Q: The target is carbonic anhydrase, with this sequence: MNRPKRMLVENVGWAAEVAASDPDFFETLAQGQSPTVLWLGCSDSRVPAETITHSKPGDLFVHRNIANLFSPDDDNTMSVLEYAVNVLKVDDVIVCGHYGCGGVRASLLPLSDALPHVNRRIAPLCALARTHSSELDAMGTMDSRIDRLAELSVLEQVSALRDTAIVRDAERPPRVHGWIFGLRDGRIKVLSSGNPGEAETGGEPIAPSNAVAEPVPAPSAAQRVIETARH

The starting minibinder is: GKELRDSLTSAIVAFRKAVREGKPAAEIFAAVAAGFTNAKDLREFHAAGREAQREKKRRTGSTLPLTRAEMIDFVYSFNYLLFKRILNP

Computed backbone of the complex, before any changes:
Amino acid sequence: MNRPKRMLVENVGWAAEVAASDPDFFETLAQGQSPTVLWLGCSDSRVPAETITHSKPGDLFVHRNIANLFSPDDDNTMSVLEYAVNVLKVDDVIVCGHYGCGGVRASLLPLSDALPHVNRRIAPLCALARTHSSELDAMGTMDSRIDRLAELSVLEQVSALRDTAIVRDAERPPRVHGWIFGLRDGRIKVLSSGNPGEAETGGEPIAPSNAVAEPVPAPSAAQRVIETARH
Amino acid sequence: GKELRDSLTSAIVAFRKAVREGKPAAEIFAAVAAGFTNAKDLREFHAAGREAQREKKRRTGSTLPLTRAEMIDFVYSFNYLLFKRILNP
Repeated sequence: MNRPKRMLVENVGWAAEVAASDPDFFETLAQGQSPTVLWLGCSDSRVPAETITHSKPGDLFVHRNIANLFSPDDDNTMSVLEYAVNVLKVDDVIVCGHYGCGGVRASLLPLSDALPHVNRRIAPLCALARTHSSELDAMGTMDSRIDRLAELSVLEQVSALRDTAIVRDAERPPRVHGWIFGLRDGRIKVLSSGNPGEAETGGEPIAPSNAVAEPVPAPSAAQRVIETARH
Repeated sequence: GKELRDSLTSAIVAFRKAVREGKPAAEIFAAVAAGFTNAKDLREFHAAGREAQREKKRRTGSTLPLTRAEMIDFVYSFNYLLFKRILNP
């Protein structure tokens, strides 16, 4: 049986179990949404917002894209931000990247002619990598470069979000946070806190001697296509 | 109606529980059967189980009972057919 058919059967069971545990859950959900958090994350299948934060339907307003990239020229992300801030009046905006990001990896390798939309989407990562080339080139492994660029990207997106007119001019401006998820331990590291008085922790370069990392997993099928097409 | 939707839902819940608990194929089948509260659907489930066993013999020559993986696949297939009939007609 194919995956979509199994998912429909699973959904029937899931909904019944939720309703048995909390009989008013779906009735309350149907009356409207009032999330206090906007999540801006990566489309990577391993980093689902609700699962990794122990959140339920209704808790988070969620946007996901390749490499968790925000652009003020893109109505796809700007409409989500505008709705979250001006309509839902969320208290917090979270940019959540992750280590081992395929989009970040792709930005550090020659681009594939097979992926024109991905290439255009990750162009800001390529530019950011050039800006930080001294730091990235000093790192001893490709994995450490990928992971550091992922951190730098989160910090760049947090800065950009804080600078939007939507956030600056909001009646109740949300706090903007930069997080990064570790695939190897399931833990979130705070790179930039939106809470008053908390220091930014993710801006410091990773020391090259600390780049001795666990073995690199084999590239995914998508990553192999990217690498192969460059040759 | 509601009776049919509740019967299918109960069978799916029993199935998910038996799978989570690591039950072997025979106990999965029994748990799902016990979850059907509609007599017609229960009879259809048993008939479909016998047909799945016959189909395995035709395909492989084996008269061994369905393995756990084969049973799980059979139950998903049967519950999807009822899902189409009852919940998404």

A: All structures and effects here are computed predictions, and none has been confirmed by experiment.

Q: The first mutant makes the binder edits A14->E and F83->R. What do the old residues touch, and how does it fare?

A: Binder A14, on helix 1, has no stable contact with the target, while F83, on helix 4, rests against target L8 and V12. Predicted affinity falls. E14 stays out of contact, R83 keeps only L8, the binder shifts, and its L87 loses target V12. A charged side chain probably suits this hydrophobic patch poorly, though the edits are not tested separately.

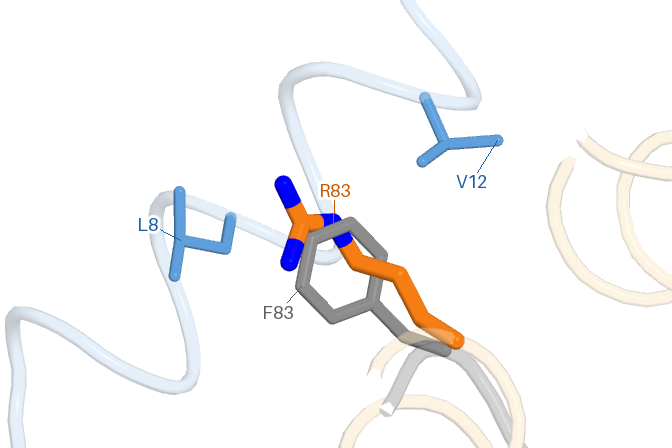
Binder edit F83->R near target L8 and V12, with the old side chain gray, the new one orange and target residues blue. Throughout, dashed lines are the polar contacts of just the one model drawn; the discussion ignores those that don't recur across predictions.

Q: What about I12->M together with Y76->L?

A: Binder I12, on helix 1, touches target V9 and V12. Y76, on helix 4, lies against target M1, R6, V9 and E10 and hydrogen bonds to E10. The pair brings a steep fall in predicted affinity. The binder can no longer be placed reliably, so its new contacts are unknown, and either edit could be responsible.

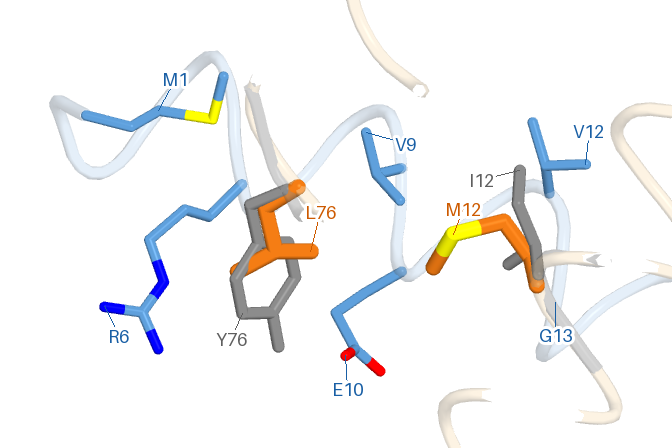
I12->M and Y76->L overlaid on the parent's pose, with target M1, R6, V9, E10, V12 and G13.

Q: And Y76->D on its own?

A: This removes the ring that lies along target M1, R6, V9 and E10, and the hydroxyl that can bond to E10. Predicted affinity falls sharply, and no dependable binding position emerges. Aspartate is likely too short to cover that surface, and it would bring a negative charge near the target's glutamate.

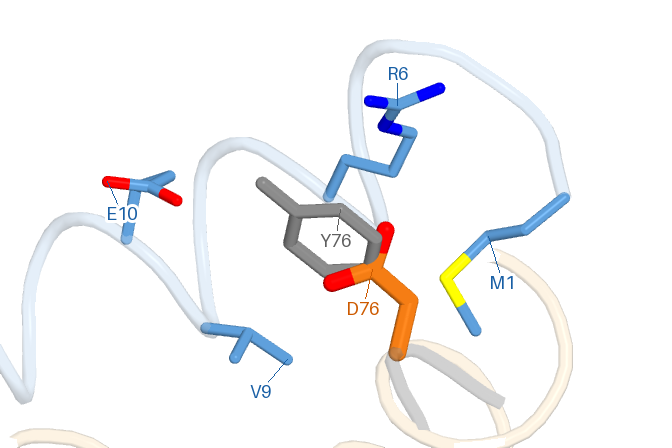
Y76->D superimposed on the parent's pose, beside target M1, R6, V9 and E10.

Q: How does Y76->I do?

A: A branched hydrophobic residue now replaces the tyrosine that spans target M1, R6, V9 and E10. Again there is a large fall in predicted affinity. The binder's placement is uncertain, but the result suggests that hydrophobicity alone cannot replace the reach, flat face and hydrogen bond of tyrosine.

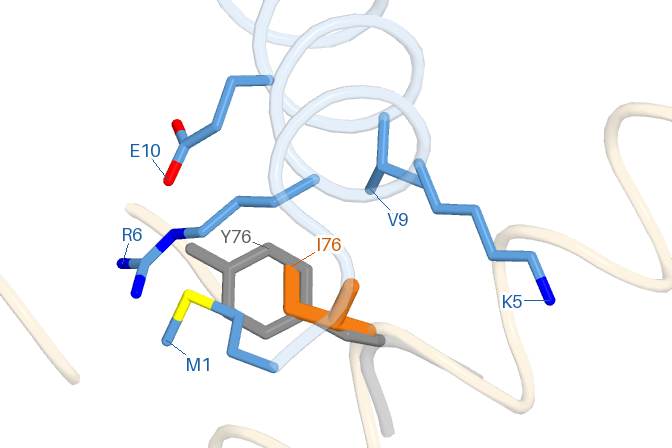
Y76->I with target M1, K5, R6, V9 and E10.

Q: What happens with I12->W and Y76->M?

A: In the parent sequence, both binder residues meet target V9, with I12 also on V12 and Y76 on M1, R6 and E10. Predicted affinity falls a long way, leaving no trustworthy arrangement to inspect. Tryptophan may crowd the target's valines and methionine lacks the ring, but their effects cannot be separated.

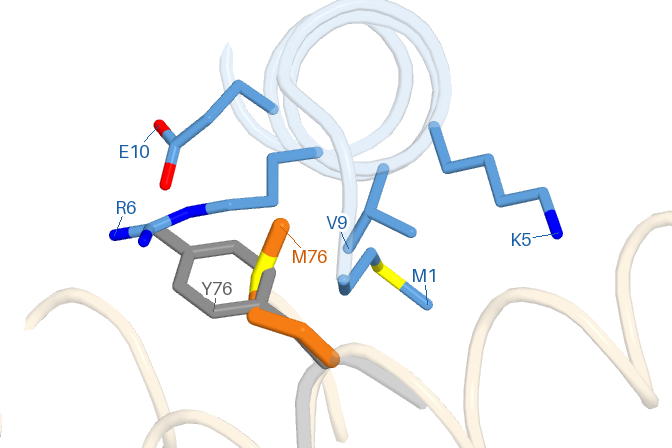
Y76->M laid over the parent's pose, among target M1, K5, R6, V9 and E10.

Q: What does R20->V do?

A: Binder R20, on helix 1, forms a salt bridge with target E17. With valine there, predicted affinity falls. V20 makes no lasting contact with the target, so the likely cost is the lost charge pairing, which a short, neutral side chain cannot supply.

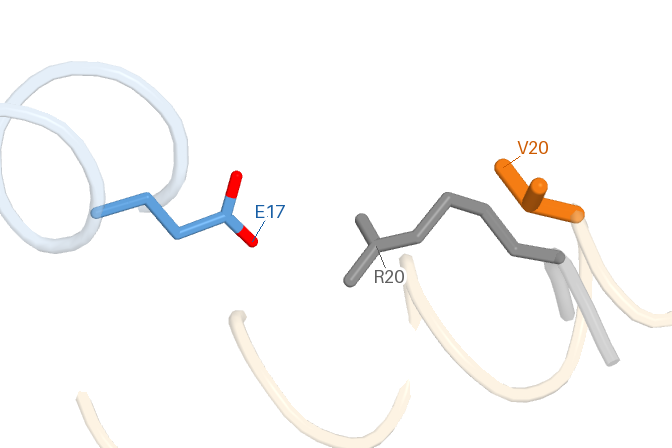
R20->V beside target E17.

Q: Suppose T9->L is combined with R20->H?

A: Binder T9, also on helix 1, touches target V12, and R20 pairs with target E17. This mutant's predicted affinity falls steeply, and its binding position is unresolved. Histidine is shorter than arginine and mostly neutral, so it probably replaces the salt bridge poorly, although the leucine may also contribute.

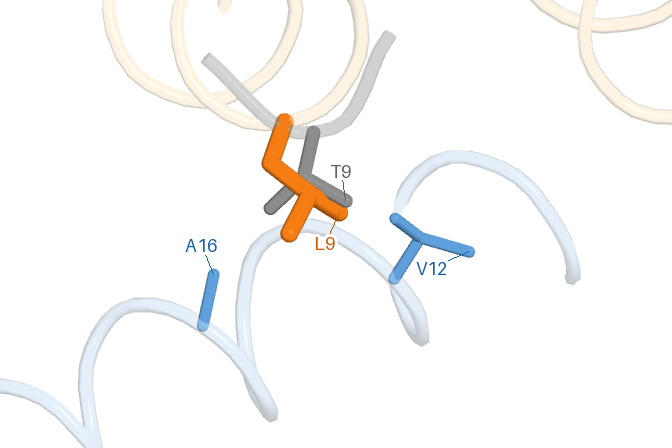
T9->L with target V12 and A16.

Q: How about Y76->W?

A: A larger aromatic replaces the tyrosine that covers target M1, R6, V9 and E10 and hydrogen bonds to E10. Predicted affinity falls, though less than with aspartate or isoleucine. W76 covers the same residues, but the hydrogen bond disappears and binder N79 loses touch with target V9. An aromatic face seems to preserve much of the fit, with tyrosine's size and hydroxyl suiting the site better.

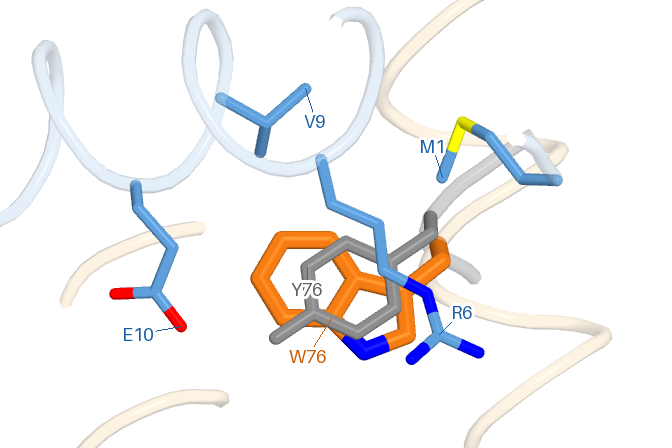
Y76->W against target M1, R6, V9 and E10.

Q: What comes of Y80->Q?

A: Binder Y80 sits a turn along helix 4 from Y76 and leans on target M1 and K5. The fall in predicted affinity is large, and the modelled complex is too uncertain to give new contacts. The ring plausibly offers methionine and the carbon chain of lysine a broad surface that flexible, polar glutamine does not.

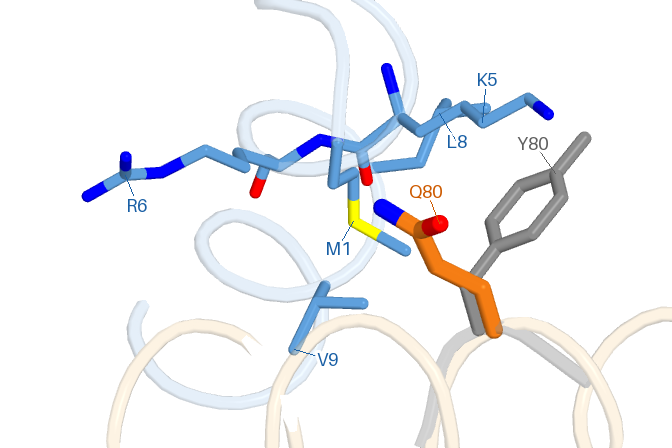
Y80->Q overlaid on the parent's pose, with target M1, K5, R6, L8 and V9.

Q: And N79->D with Y80->L?

A: Binder N79, on helix 4, contacts target V9, next to Y80 on target M1 and K5. Predicted affinity falls heavily, with no reliable placement of the binder. A charge beside valine and the loss of the aromatic ring could each hurt, and this pair does not distinguish them. The starting design is still the parent sequence.

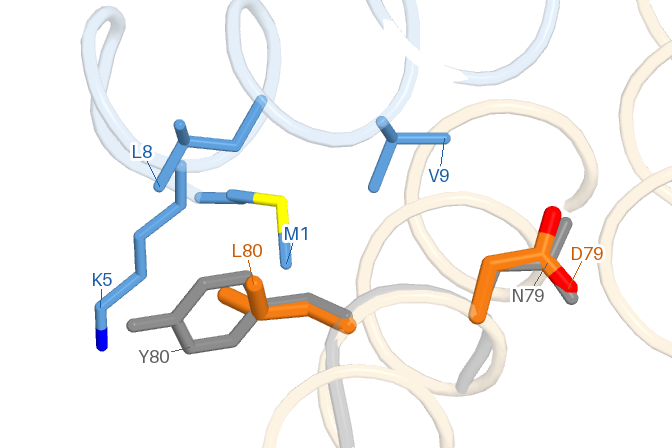
N79->D and Y80->L superimposed on the parent's pose, near target M1, K5, L8 and V9.

Q: What does V19->R do?

A: Binder V19, on helix 1, has no consistent contact with the target. Predicted affinity rises. R19 forms a salt bridge with target E10, which binder R16 and Y76 already engage. The long, positive side chain apparently reaches an acidic group that valine cannot. This edit is carried forward into the parent sequence.

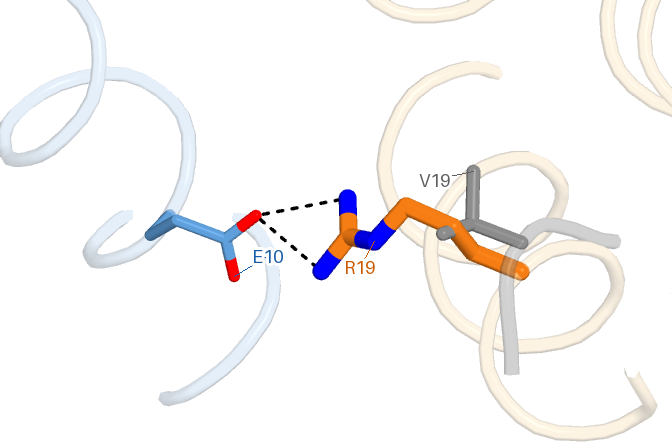
V19->R beside target E10.

Q: On that parent sequence, how does T9->Y fare?

A: The binder's threonine sits against target V12. Replacing it makes predicted affinity fall, so T9 stays. Y9 keeps V12 and adds target A16, while binder I12 gains target G13. These contacts do not explain the loss, and they show that touching more of the target need not improve a prediction.

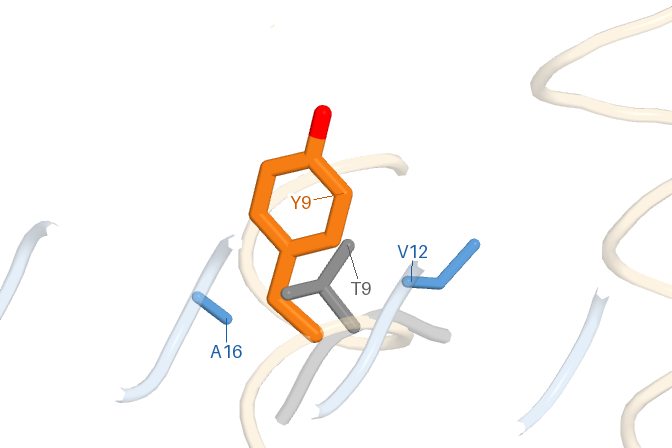
T9->Y with target V12 and A16.

Q: What does Y76->D do now that R19 is present?

A: The binder again gives up the tyrosine's contacts with target M1, R6, V9 and E10, including the hydrogen bond. Predicted affinity falls far below that of the parent sequence. This time the contacts can be read: D76 touches M1 and R6 and forms a salt bridge with R6, but it loses V9 and puts its negative charge close to E10. Repulsion and lost packing probably outweigh the new bridge.

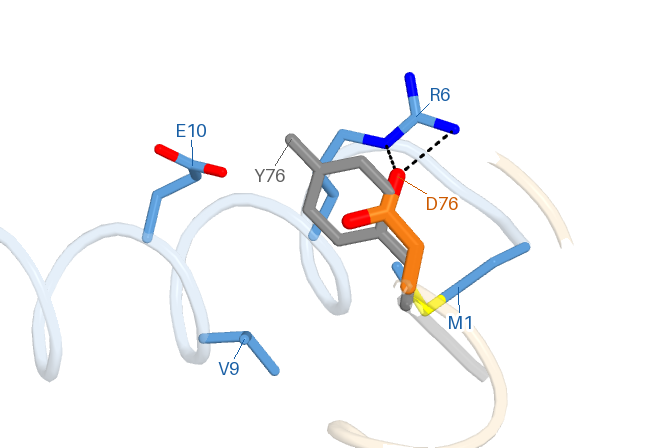
Y76->D among target M1, R6, V9 and E10.

Q: What about V13->A with R16->F?

A: Both are on binder helix 1. V13 touches target E17, while R16 stretches across target E10, G13 and W14 and forms salt bridges with E10 and E17. A sharp fall in predicted affinity follows, and where the binder sits becomes unclear. Phenylalanine cannot pair with the glutamates, which is a likely cause, but the smaller alanine may cost something too.

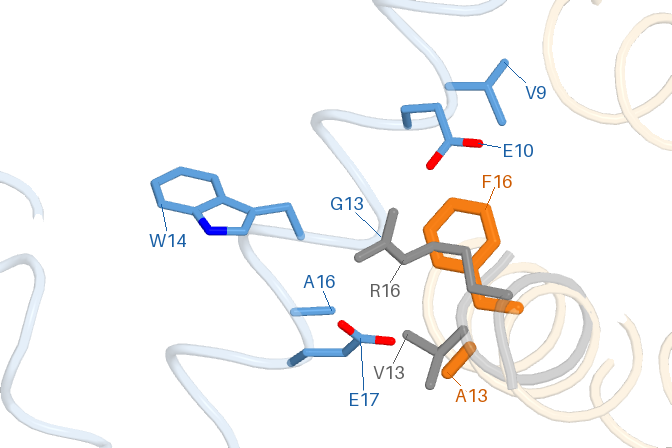
V13->A and R16->F with target V9, E10, G13, W14, A16 and E17.

Q: And R16->S alone?

A: This takes away the binder arginine that lies over target E10, G13 and W14 and bridges E10 and E17. Predicted affinity falls greatly. S16 manages only a hydrogen bond to E10. The position appears to need both arginine's length for packing and its charge for the glutamates, even with binder R19 and R20 nearby.

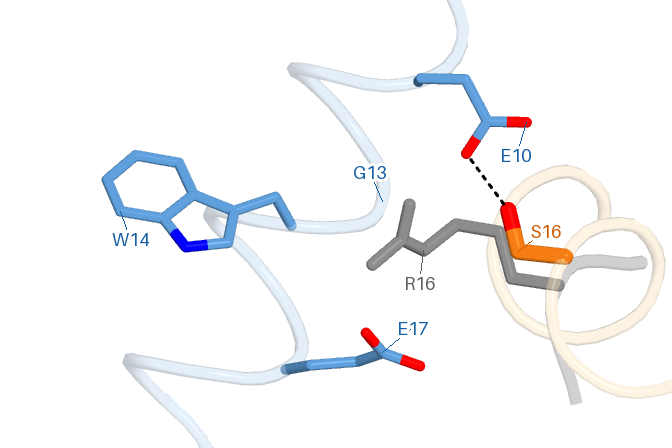
R16->S near target E10, G13, W14 and E17.

Q: What happens with N79->L and F83->Y?

A: On binder helix 4, N79 meets target V9, and F83 meets target L8 and V12. Together the edits make predicted affinity rise, and both join the parent sequence. L79 and Y83 touch the same target residues as their predecessors, so new partners do not account for the gain. Leucine may match the nonpolar valine better while tyrosine preserves the aromatic packing, but neither can be credited alone.

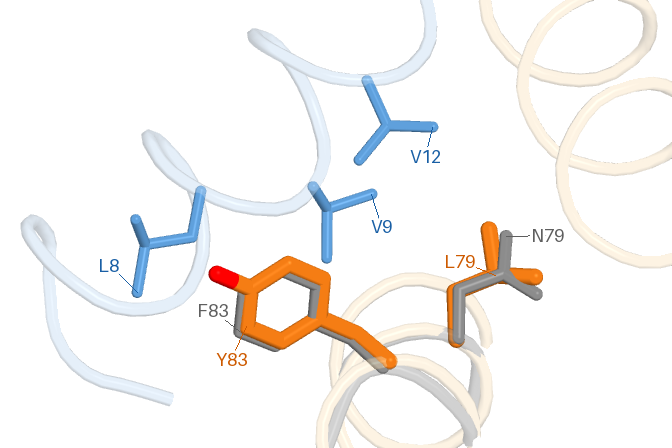
N79->L and F83->Y against target L8, V9 and V12.

Q: Which design is best overall?

A: It is the one carrying V19->R, N79->L and F83->Y. Its predicted affinity is far above the starting design's, and its interface is modelled with confidence. That interface also shows binder D73 in a salt bridge with target R6, and binder Y80 reaching target V9.

Its sequence is: GKELRDSLTSAIVAFRKARREGKPAAEIFAAVAAGFTNAKDLREFHAAGREAQREKKRRTGSTLPLTRAEMIDFVYSFLYLLYKRILNP

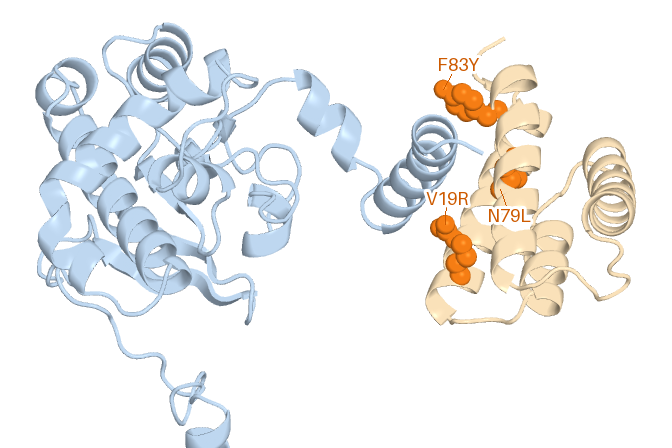
The whole final complex, with the target pale blue, the binder pale orange and the side chains that differ from the start as orange spheres.

Q: What does this target want from a binder?

A: The predictions favor a binder that matches both the acidic and the hydrophobic parts of the helix near the target's N-terminus. Target E10 and E17 call for long, positive side chains on binder helix 1: R16 between them, R19 toward E10 and R20 toward E17.

The surface formed by target M1, K5, R6, L8, V9 and V12 is best met by aromatic and hydrophobic residues, mainly on binder helix 4. Tyrosine is favored at binder position 76, where it both packs and hydrogen bonds, and at 80. Leucine at 79 and tyrosine at 83 are favored as a pair. Binder T9, I12 and L87 surround target V12, and binder V13 rests on target E17.

The predictions disfavor shortening and neutralizing binder R16 or R20, removing the rings at 76 or 80, and placing an acid next to target E10. Extra bulk, as tryptophan at 76 or tyrosine at 9, also lowers predicted affinity. Charges at binder 79 or 83, facing the hydrophobic patch, look unfavorable too, though that evidence comes only from paired edits.